The target is a thiamine S protein from Acidobacteriota, or possibly one domain of it.

Target sequence: MSVKVVLPTALARHTEGQKAFDSEAKDLPALIAEFDTKFPALAQNVKDENGKLRRFINVYINDEDIRFLGGDAHQFEDGDEVMLIPSIAGGSF

The starting design is a helical minibinder of 90 residues: NRRRRRRIRRLRREIRRYLLENGFKSFLRRIRFGKFSLEDKKEILKEAKENLKEIKEEEDPDNEFVREWIKFVEELIKVLEELIEEEEAQ

Structure prediction before any mutation:
Amino acid sequence: MSVKVVLPTALARHTEGQKAFDSEAKDLPALIAEFDTKFPALAQNVKDENGKLRRFINVYINDEDIRFLGGDAHQFEDGDEVMLIPSIAGGSF
Amino acid sequence: NRRRRRRIRRLRREIRRYLLENGFKSFLRRIRFGKFSLEDKKEILKEAKENLKEIKEEEDPDNEFVREWIKFVEELIKVLEELIEEEEAQ
């Protein structure tokens, strides 16, 4: 099982310039944990003091906000695109 | 209003995809010189102000990325306010 993680330029500087990379993480918590070992600089910048992804960093699974799919409980599927992108326009939902 | 909500959702997706592929300065130029309507600029401004307030209340200001993002959103707000004021004065 493999997903494609996609990052904006603002975050890609912490992944050796990689704007996209493959991951075998099955859910968001596993993906965030993978950052600790694979991209420590990314982890330091996107995680809060509780080890959670900072709330202003949104996660989209195939263009759908993960919060509407179950958040941390949502299980990724093979071939999913997982986008992490900081919010500039939060939206009412 | 269903048409308005669809327009806002489309606007959010467009911005999200643009920032994925482009940097902050490029996005500010797109705001200044692109084809965003006055209505779209006002919507972006409203949501940017709400987002900035939430980030400042919830995030550690000592984190480098948090500071960098706040600075970008503040600059975006300033640009939008200038453009909206200019357009409304015409």
């Amino acid at each position: 099982m493999s997903v494609k993680v996609v990052l904006p330029t603002a975050l890609a500087r912490h992944t050796e310039g990689q704007k996209a990379f493959d991951s075998e993480a099955k859910d968001l918590p596993a993906l965030i944990a993978e950052f600790d070992t694979k991209f420590p600089a990314l982890a330091q910048n996107v995680k809060d003091e509780n080890g959670k992804l900072r709330r202003f960093i949104n996660v989209y699974i195939n263009d759908e906000d993960i919060r509407f799919l179950g958040g941390d409980a949502h299980q990724f599927e093979d071939g999913d695109e997982v986008m992490l992108i900081p919010s500039i326009a939060g939206g009412s939902f | 209003n269903r048409r308005r909500r669809r327009r806002i959702r489309r606007l959010r997706r467009e911005i999200r995809r643009y920032l994925l592929e482009n940097g902050f300065k490029s996005f500010l130029r797109r705001i200044r010189f692109g084809k965003f309507s006055l209505e779209d600029k006002k919507e972006i401004l409203k949501e940017a102000k709400e987002n900035l307030k939430e980030i400042k209340e919830e995030e550690d200001p000592d984190n480098e990325f948090v500071r960098e993002w706040i600075k970008f959103v503040e600059e975006l707000i300033k640009v939008l306010e200038e453009l909206i004021e200019e357009e409304e004065a015409q």

The site spans the target's strand residues V6, Y60, M83 and I85, a helix around A10, the R54–F56 loop and the tail around I88. Structures and outcomes here are all computed, so every change in binding is a prediction rather than a measurement. Each trial edits the binder and is compared with the running best.

## Trial 1: V66T and W69F

With V66T and W69F in helix 4, the design ranks better, and both edits are kept. F69 covers the same target residues as the tryptophan (F56, P86, S87 and I88) but cannot hydrogen-bond to the S87 backbone. T66 retains target F56 and leaves R54. The smaller ring may fit more comfortably, though the contacts alone do not explain the gain.

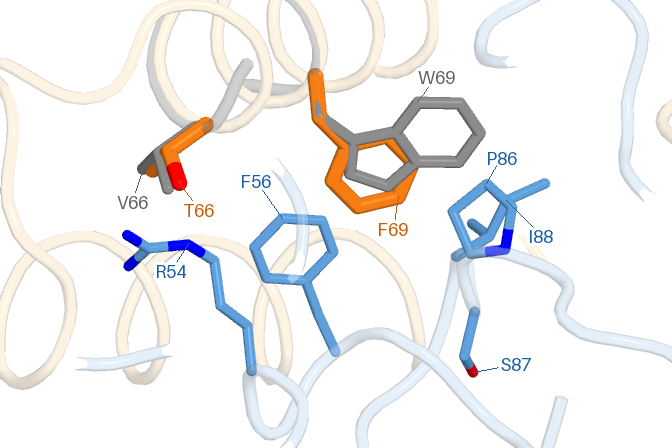
W69F and V66T near target R54, F56 and P86–I88, with old side chains gray, new ones orange and target residues blue. Throughout, dashed lines are the polar contacts of just the one model drawn; only those that persist from model to model count as bonds in the text.

## Trial 2: L20K, E21D and E58Q

L20K, E21D and E58Q are predicted to strengthen binding, and all carry forward. In helix 1, K20 still lies against target V6 and M83, giving up L7 and I85 while its backbone adds hydrogen bonds to T9 and K19. D21 gains a salt bridge to target K19, and Q58 trades one with R55 for a hydrogen bond. The new polar links may help, but no edit can be credited alone.

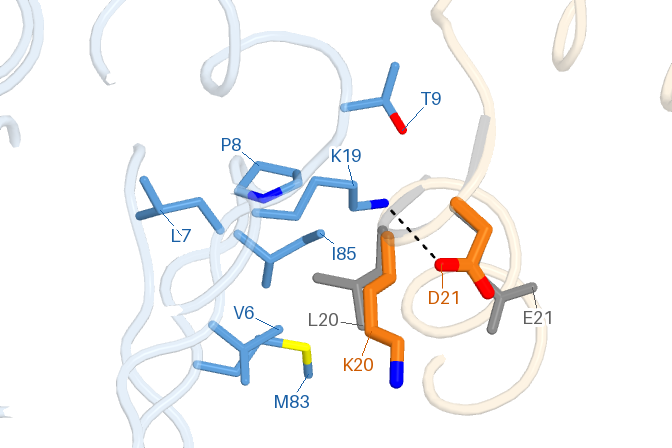
L20K and E21D beside target V6, T9, K19 and M83.

## Trial 3: A48Q and I55V

A48Q and I55V, both in helix 3, come out behind in the prediction and are dropped. Q48 reaches target I88 and hydrogen-bonds to its backbone, while V55 still meets F56. Binder F27 loses I88, however, so the glutamine may disturb existing packing.

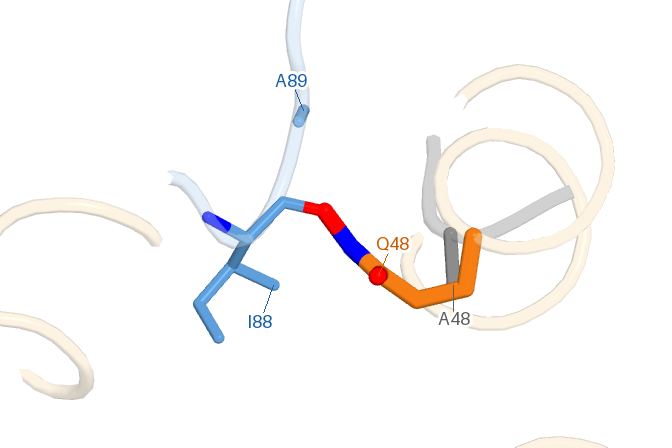
A48Q next to target I88 and A89.

## Trial 4: L19W and T66Y

Computed binding drops sharply with L19W and T66Y, so neither stays. W19 adds target P86 to I85 and I88, and Y66 keeps F56. Nearby, binder F24 loses P86 and D21 loses its salt bridge, suggesting that the extra bulk displaces neighbours.

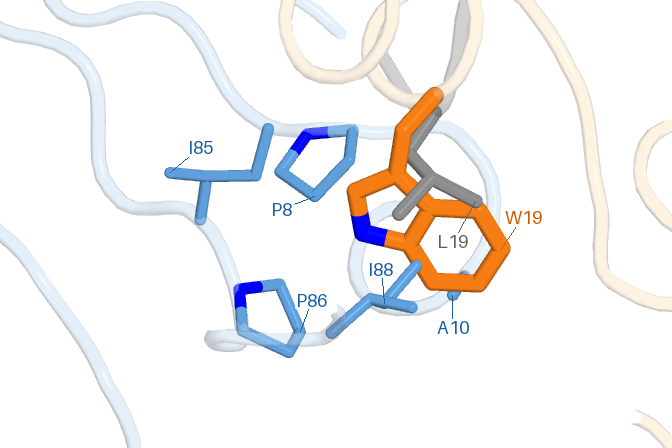
L19W among target I85, P86 and I88.

## Trial 5: L19S and F65Y

The design with L19S and F65Y ranks far worse and is discarded. Serine loses target I85 and only grazes I88. In helix 4, Y65 keeps L11, N45, F56 and I57 but loses A10 and P86. Both edits put a hydroxyl into largely nonpolar surroundings, which may be costly.

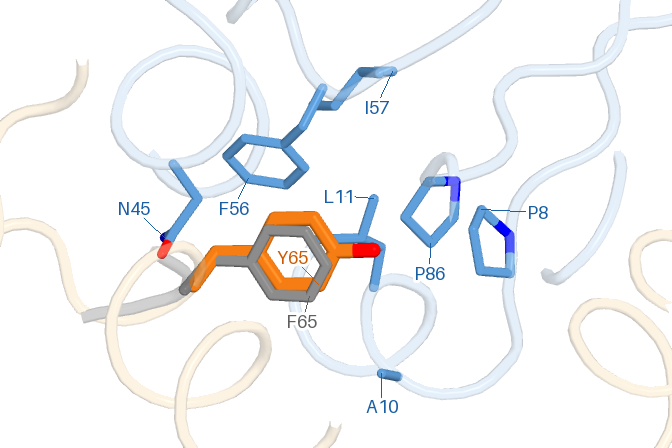
F65Y amid target A10, L11, N45, F56, I57 and P86.

## Trial 6: K20R and E64H

K20R with E64H comes out ahead in the prediction and becomes the running best. R20 preserves the contacts with target V6, M83 and T9, though the links to K19 disappear. H64 gives up a salt bridge with target R13 and merely brushes N45. Arginine's broad, flat end may suit the strand surface, but the contacts show no clear cause.

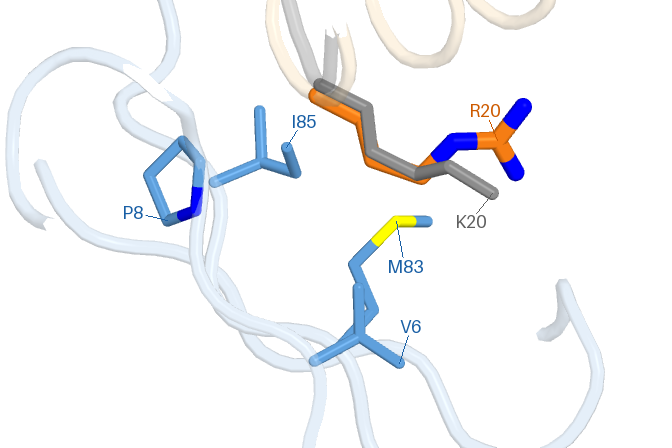
K20R over target V6, P8, M83 and I85.

## Trial 7: R20K and N51M

R20K and N51M are predicted to weaken binding and are set aside. Lysine makes the same contacts as arginine. In helix 3, M51 touches target F56 and S87 but forfeits asparagine's hydrogen bond to the S87 backbone, which may help hold the tail in place.

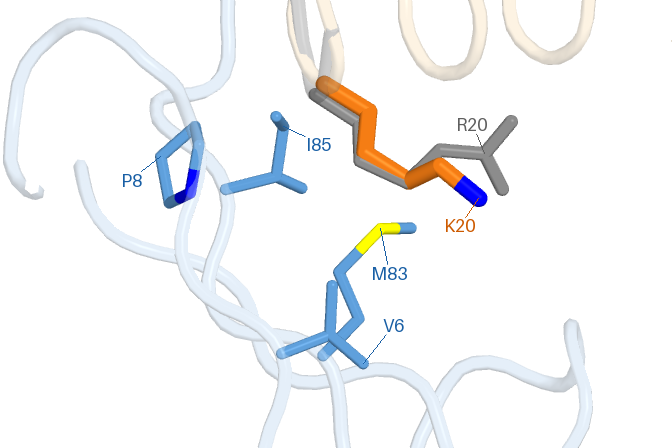
R20K by target V6, P8, M83 and I85.

## Trial 8: I15S and R20K

With I15S and R20K, computed binding goes down, and the running best stands. Binder I15 only skims target I88, and serine has no lasting contact. The links to target K19 return, but binder L76 loses I88. Removing isoleucine may loosen the helical bundle, or arginine may simply suit position 20 better.

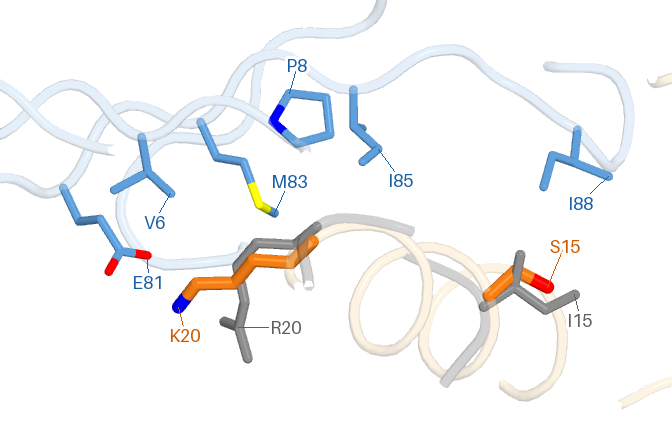
R20K and I15S with target V6, M83, I85 and I88.

## Trial 9: I55V and H64E

I55V and H64E leave the prediction essentially level and are not adopted. V55 holds target F56 as isoleucine does, and E64 only brushes R13, H14 and N45. Both positions seem tolerant of these edits, unless their effects cancel.

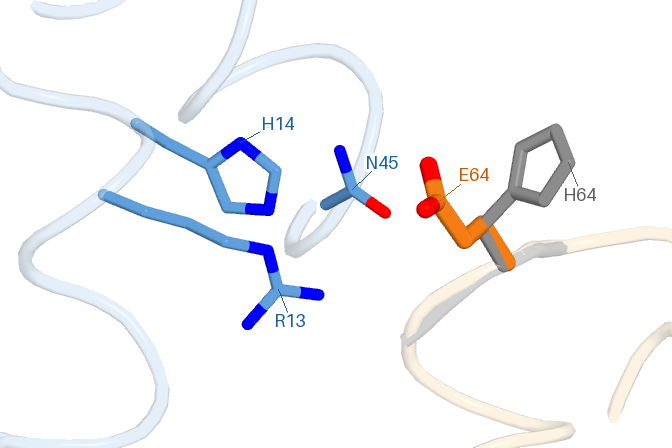
H64E near target R13, H14 and N45.

## Trial 10: E59I and F65T

E59I and F65T fall far behind in the prediction and are dropped. Binder E59, in a loop, lies against target R54 and F56, pairs with R54's charge and hydrogen-bonds to the R55 backbone. Isoleucine does none of this. T65 forms hydrogen bonds with target H14 and N45 but abandons L11, I57 and P86, probably leaving that pocket underfilled.

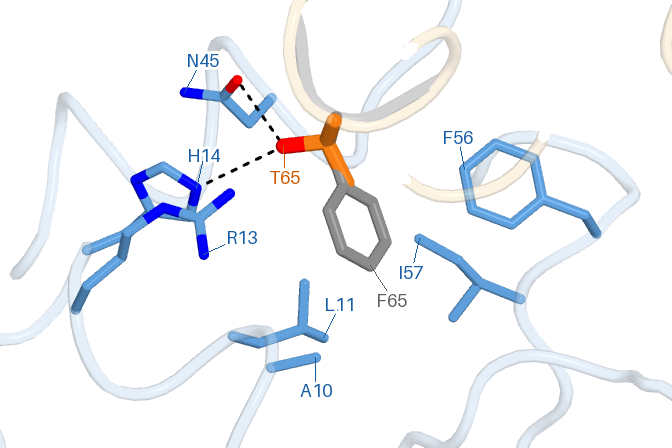
F65T with target L11, H14, N45, F56 and I57.

## Trial 11: A48Q, I55V and Q58K

Together, A48Q, I55V and Q58K rank worse, and none is kept. Q48 again bonds to the target's I88 backbone and V55 retains F56, while binder L76 loses I88. K58 replaces a hydrogen bond to target R55 with a nearby positive charge, which should repel it.

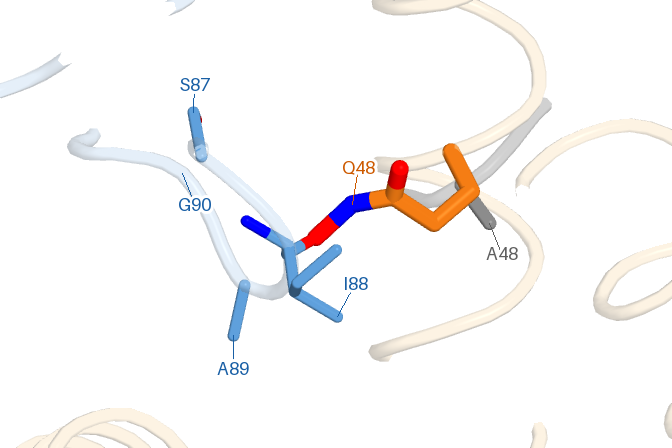
A48Q alongside target S87, I88, A89 and G90.

## Trial 12: E68Q and F69M

Computed binding falls with E68Q and F69M, so both are discarded. Neutral Q68 loses the salt bridge to target R13. M69 keeps F56, P86 and I88 but not S87, and a flexible chain may support the tail less well than a ring.

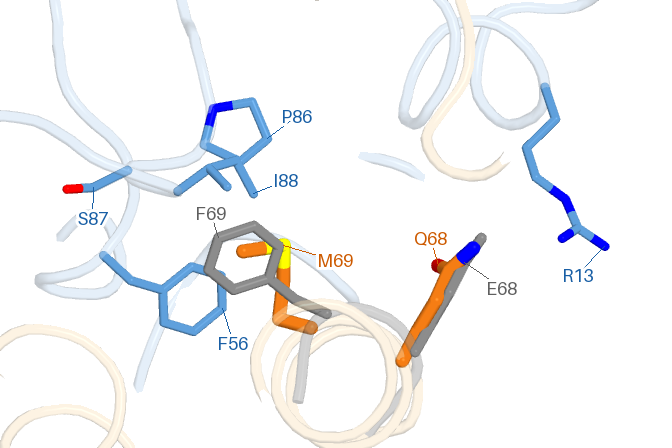
F69M and E68Q near target R13, F56 and P86–I88.

## Trial 13: I44L and E59F

I44L and E59F are predicted to weaken binding greatly and go no further. L44, like isoleucine, lies at the fringe of the target's tail. F59 loses all of the glutamate's contacts with R54–F56, the likelier cause. Binder D60 picks up a salt bridge to R54, apparently without compensating.

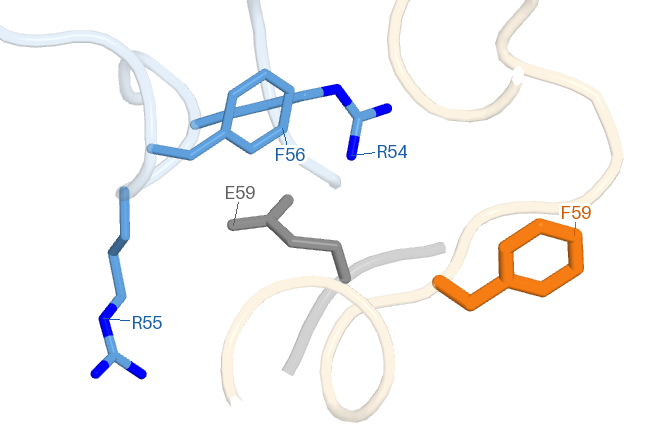
E59F beside target R54, R55 and F56.

## Trial 14: R16Y and N63Q

The pair R16Y and N63Q ranks far worse and is left behind. In helix 1, Y16 keeps target Y60 and I85 but loses M83 and the salt bridge to target D63. The binder's longer Q63 exchanges a hydrogen bond to the Q44 backbone for one to N45. Binder D21 and N22 also release T9, suggesting a wider shift.

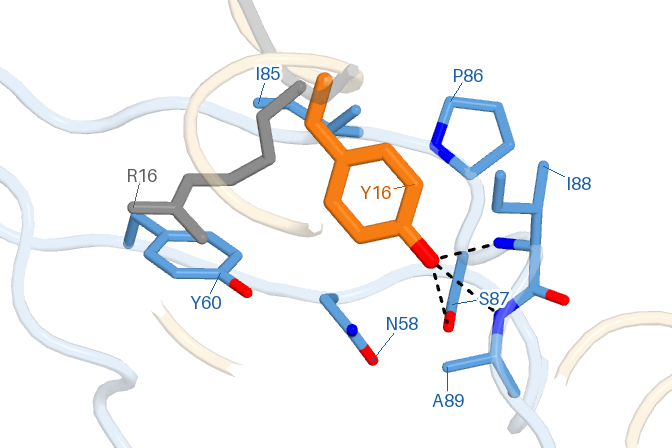
R16Y with target Y60, I85 and neighbouring residues.

## Trial 15: A48Q, N51M and H64E

A48Q, N51M and H64E come out behind in the prediction and are not retained. E64 regains its salt bridge with target R13. Q48 and M51 touch I88 and S87 respectively, but neither hydrogen-bonds to the tail, and binder F69 and L76 lose contacts there. Again, a disturbed hold on the tail is a plausible cause.

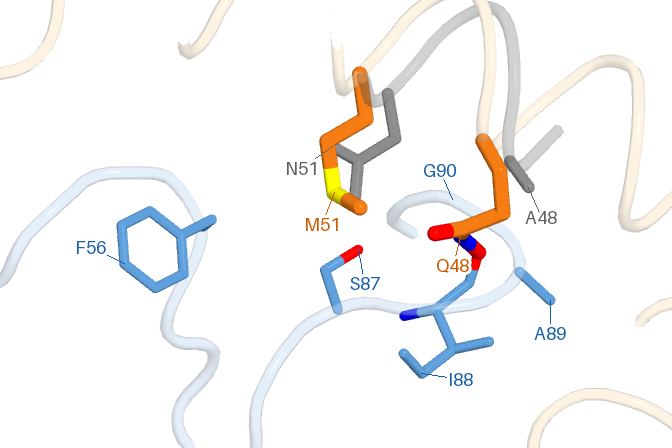
N51M and A48Q along target F56, S87 and I88.

## Trial 16: D21Y, E59D and N63F

With D21Y, E59D and N63F, computed binding drops steeply, and all are rejected. D59 keeps the salt bridge to target R54 but, being shorter, misses the R55 backbone. Y21 loses its hydrogen bond to T9, and F63 loses Q44 and N45. Charge at position 59 may not suffice, though these losses cannot be separated.

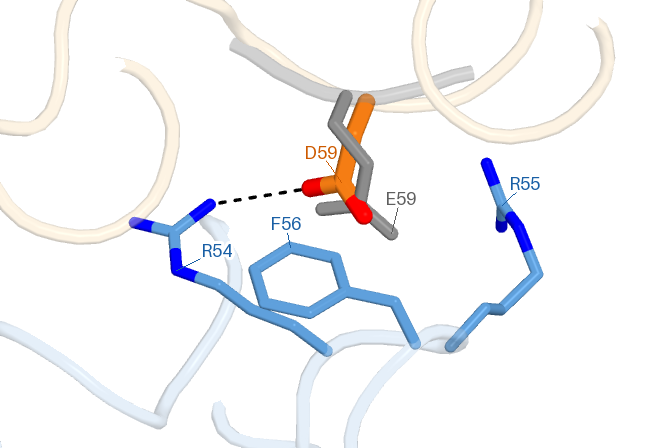
E59D facing target R54, R55 and F56.

## Trial 17: L19I, I44V and F65R

L19I, I44V and F65R rank far worse and are dropped. The variant has no reliably predicted placement on the target, so its contacts cannot be read. The first two edits are conservative, whereas F65R puts a charge where the ring meets target L11, F56, I57 and P86, making it the likeliest cause.

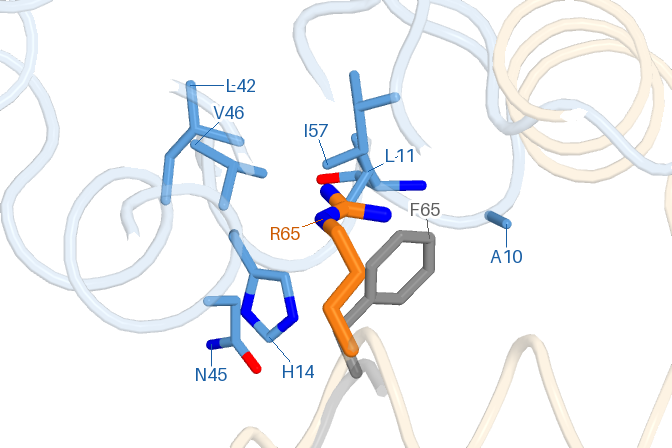
F65R, with the variant laid onto the earlier design's pose, near target L11, N45 and I57.

## What the predictions favor

The overall best comes from trial 6 and carries L20R, E21D, E58Q, E64H, V66T and W69F. It ranks far better than the start, with a confidently predicted interface.

Final sequence: NRRRRRRIRRLRREIRRYLRDNGFKSFLRRIRFGKFSLEDKKEILKEAKENLKEIKEQEDPDNHFTREFIKFVEELIKVLEELIEEEEAQ

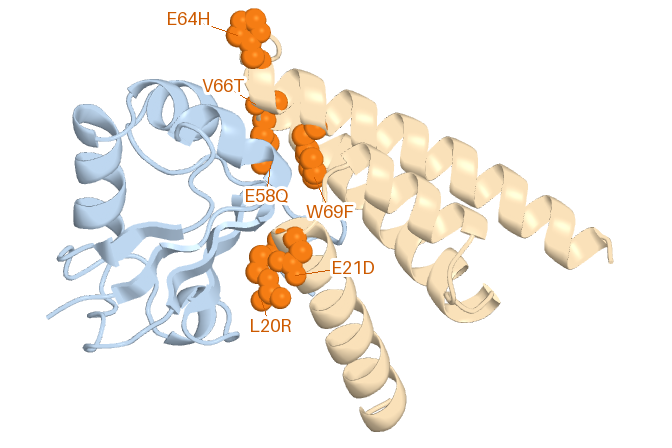
The final complex, with the target pale blue, the binder pale orange and side chains that differ from the start as orange spheres.

Because edits come in groups, single-position preferences are inferences. The predictions favor a nonpolar centre: binder F65 against target L11, F56 and I57, F69 across F56 and P86–I88, and F27, F72 and L76 around I88, with leucine retained at binder position 19.

Around that centre, they favor polar side chains of the right charge and reach. Binder E59 engages target R54 and the R55 backbone, R16 pairs with target D63, and E68 with target R13. Binder N51 and N63 bond to the target's backbone, while R20 covers V6 and M83 and the backbone of binder residues 20–22 holds T9.

The changes to avoid are polar or charged replacements for binder F65, any of the tested replacements for E59, much larger or smaller residues at 19, glutamine at 48, and positive charge facing target R55.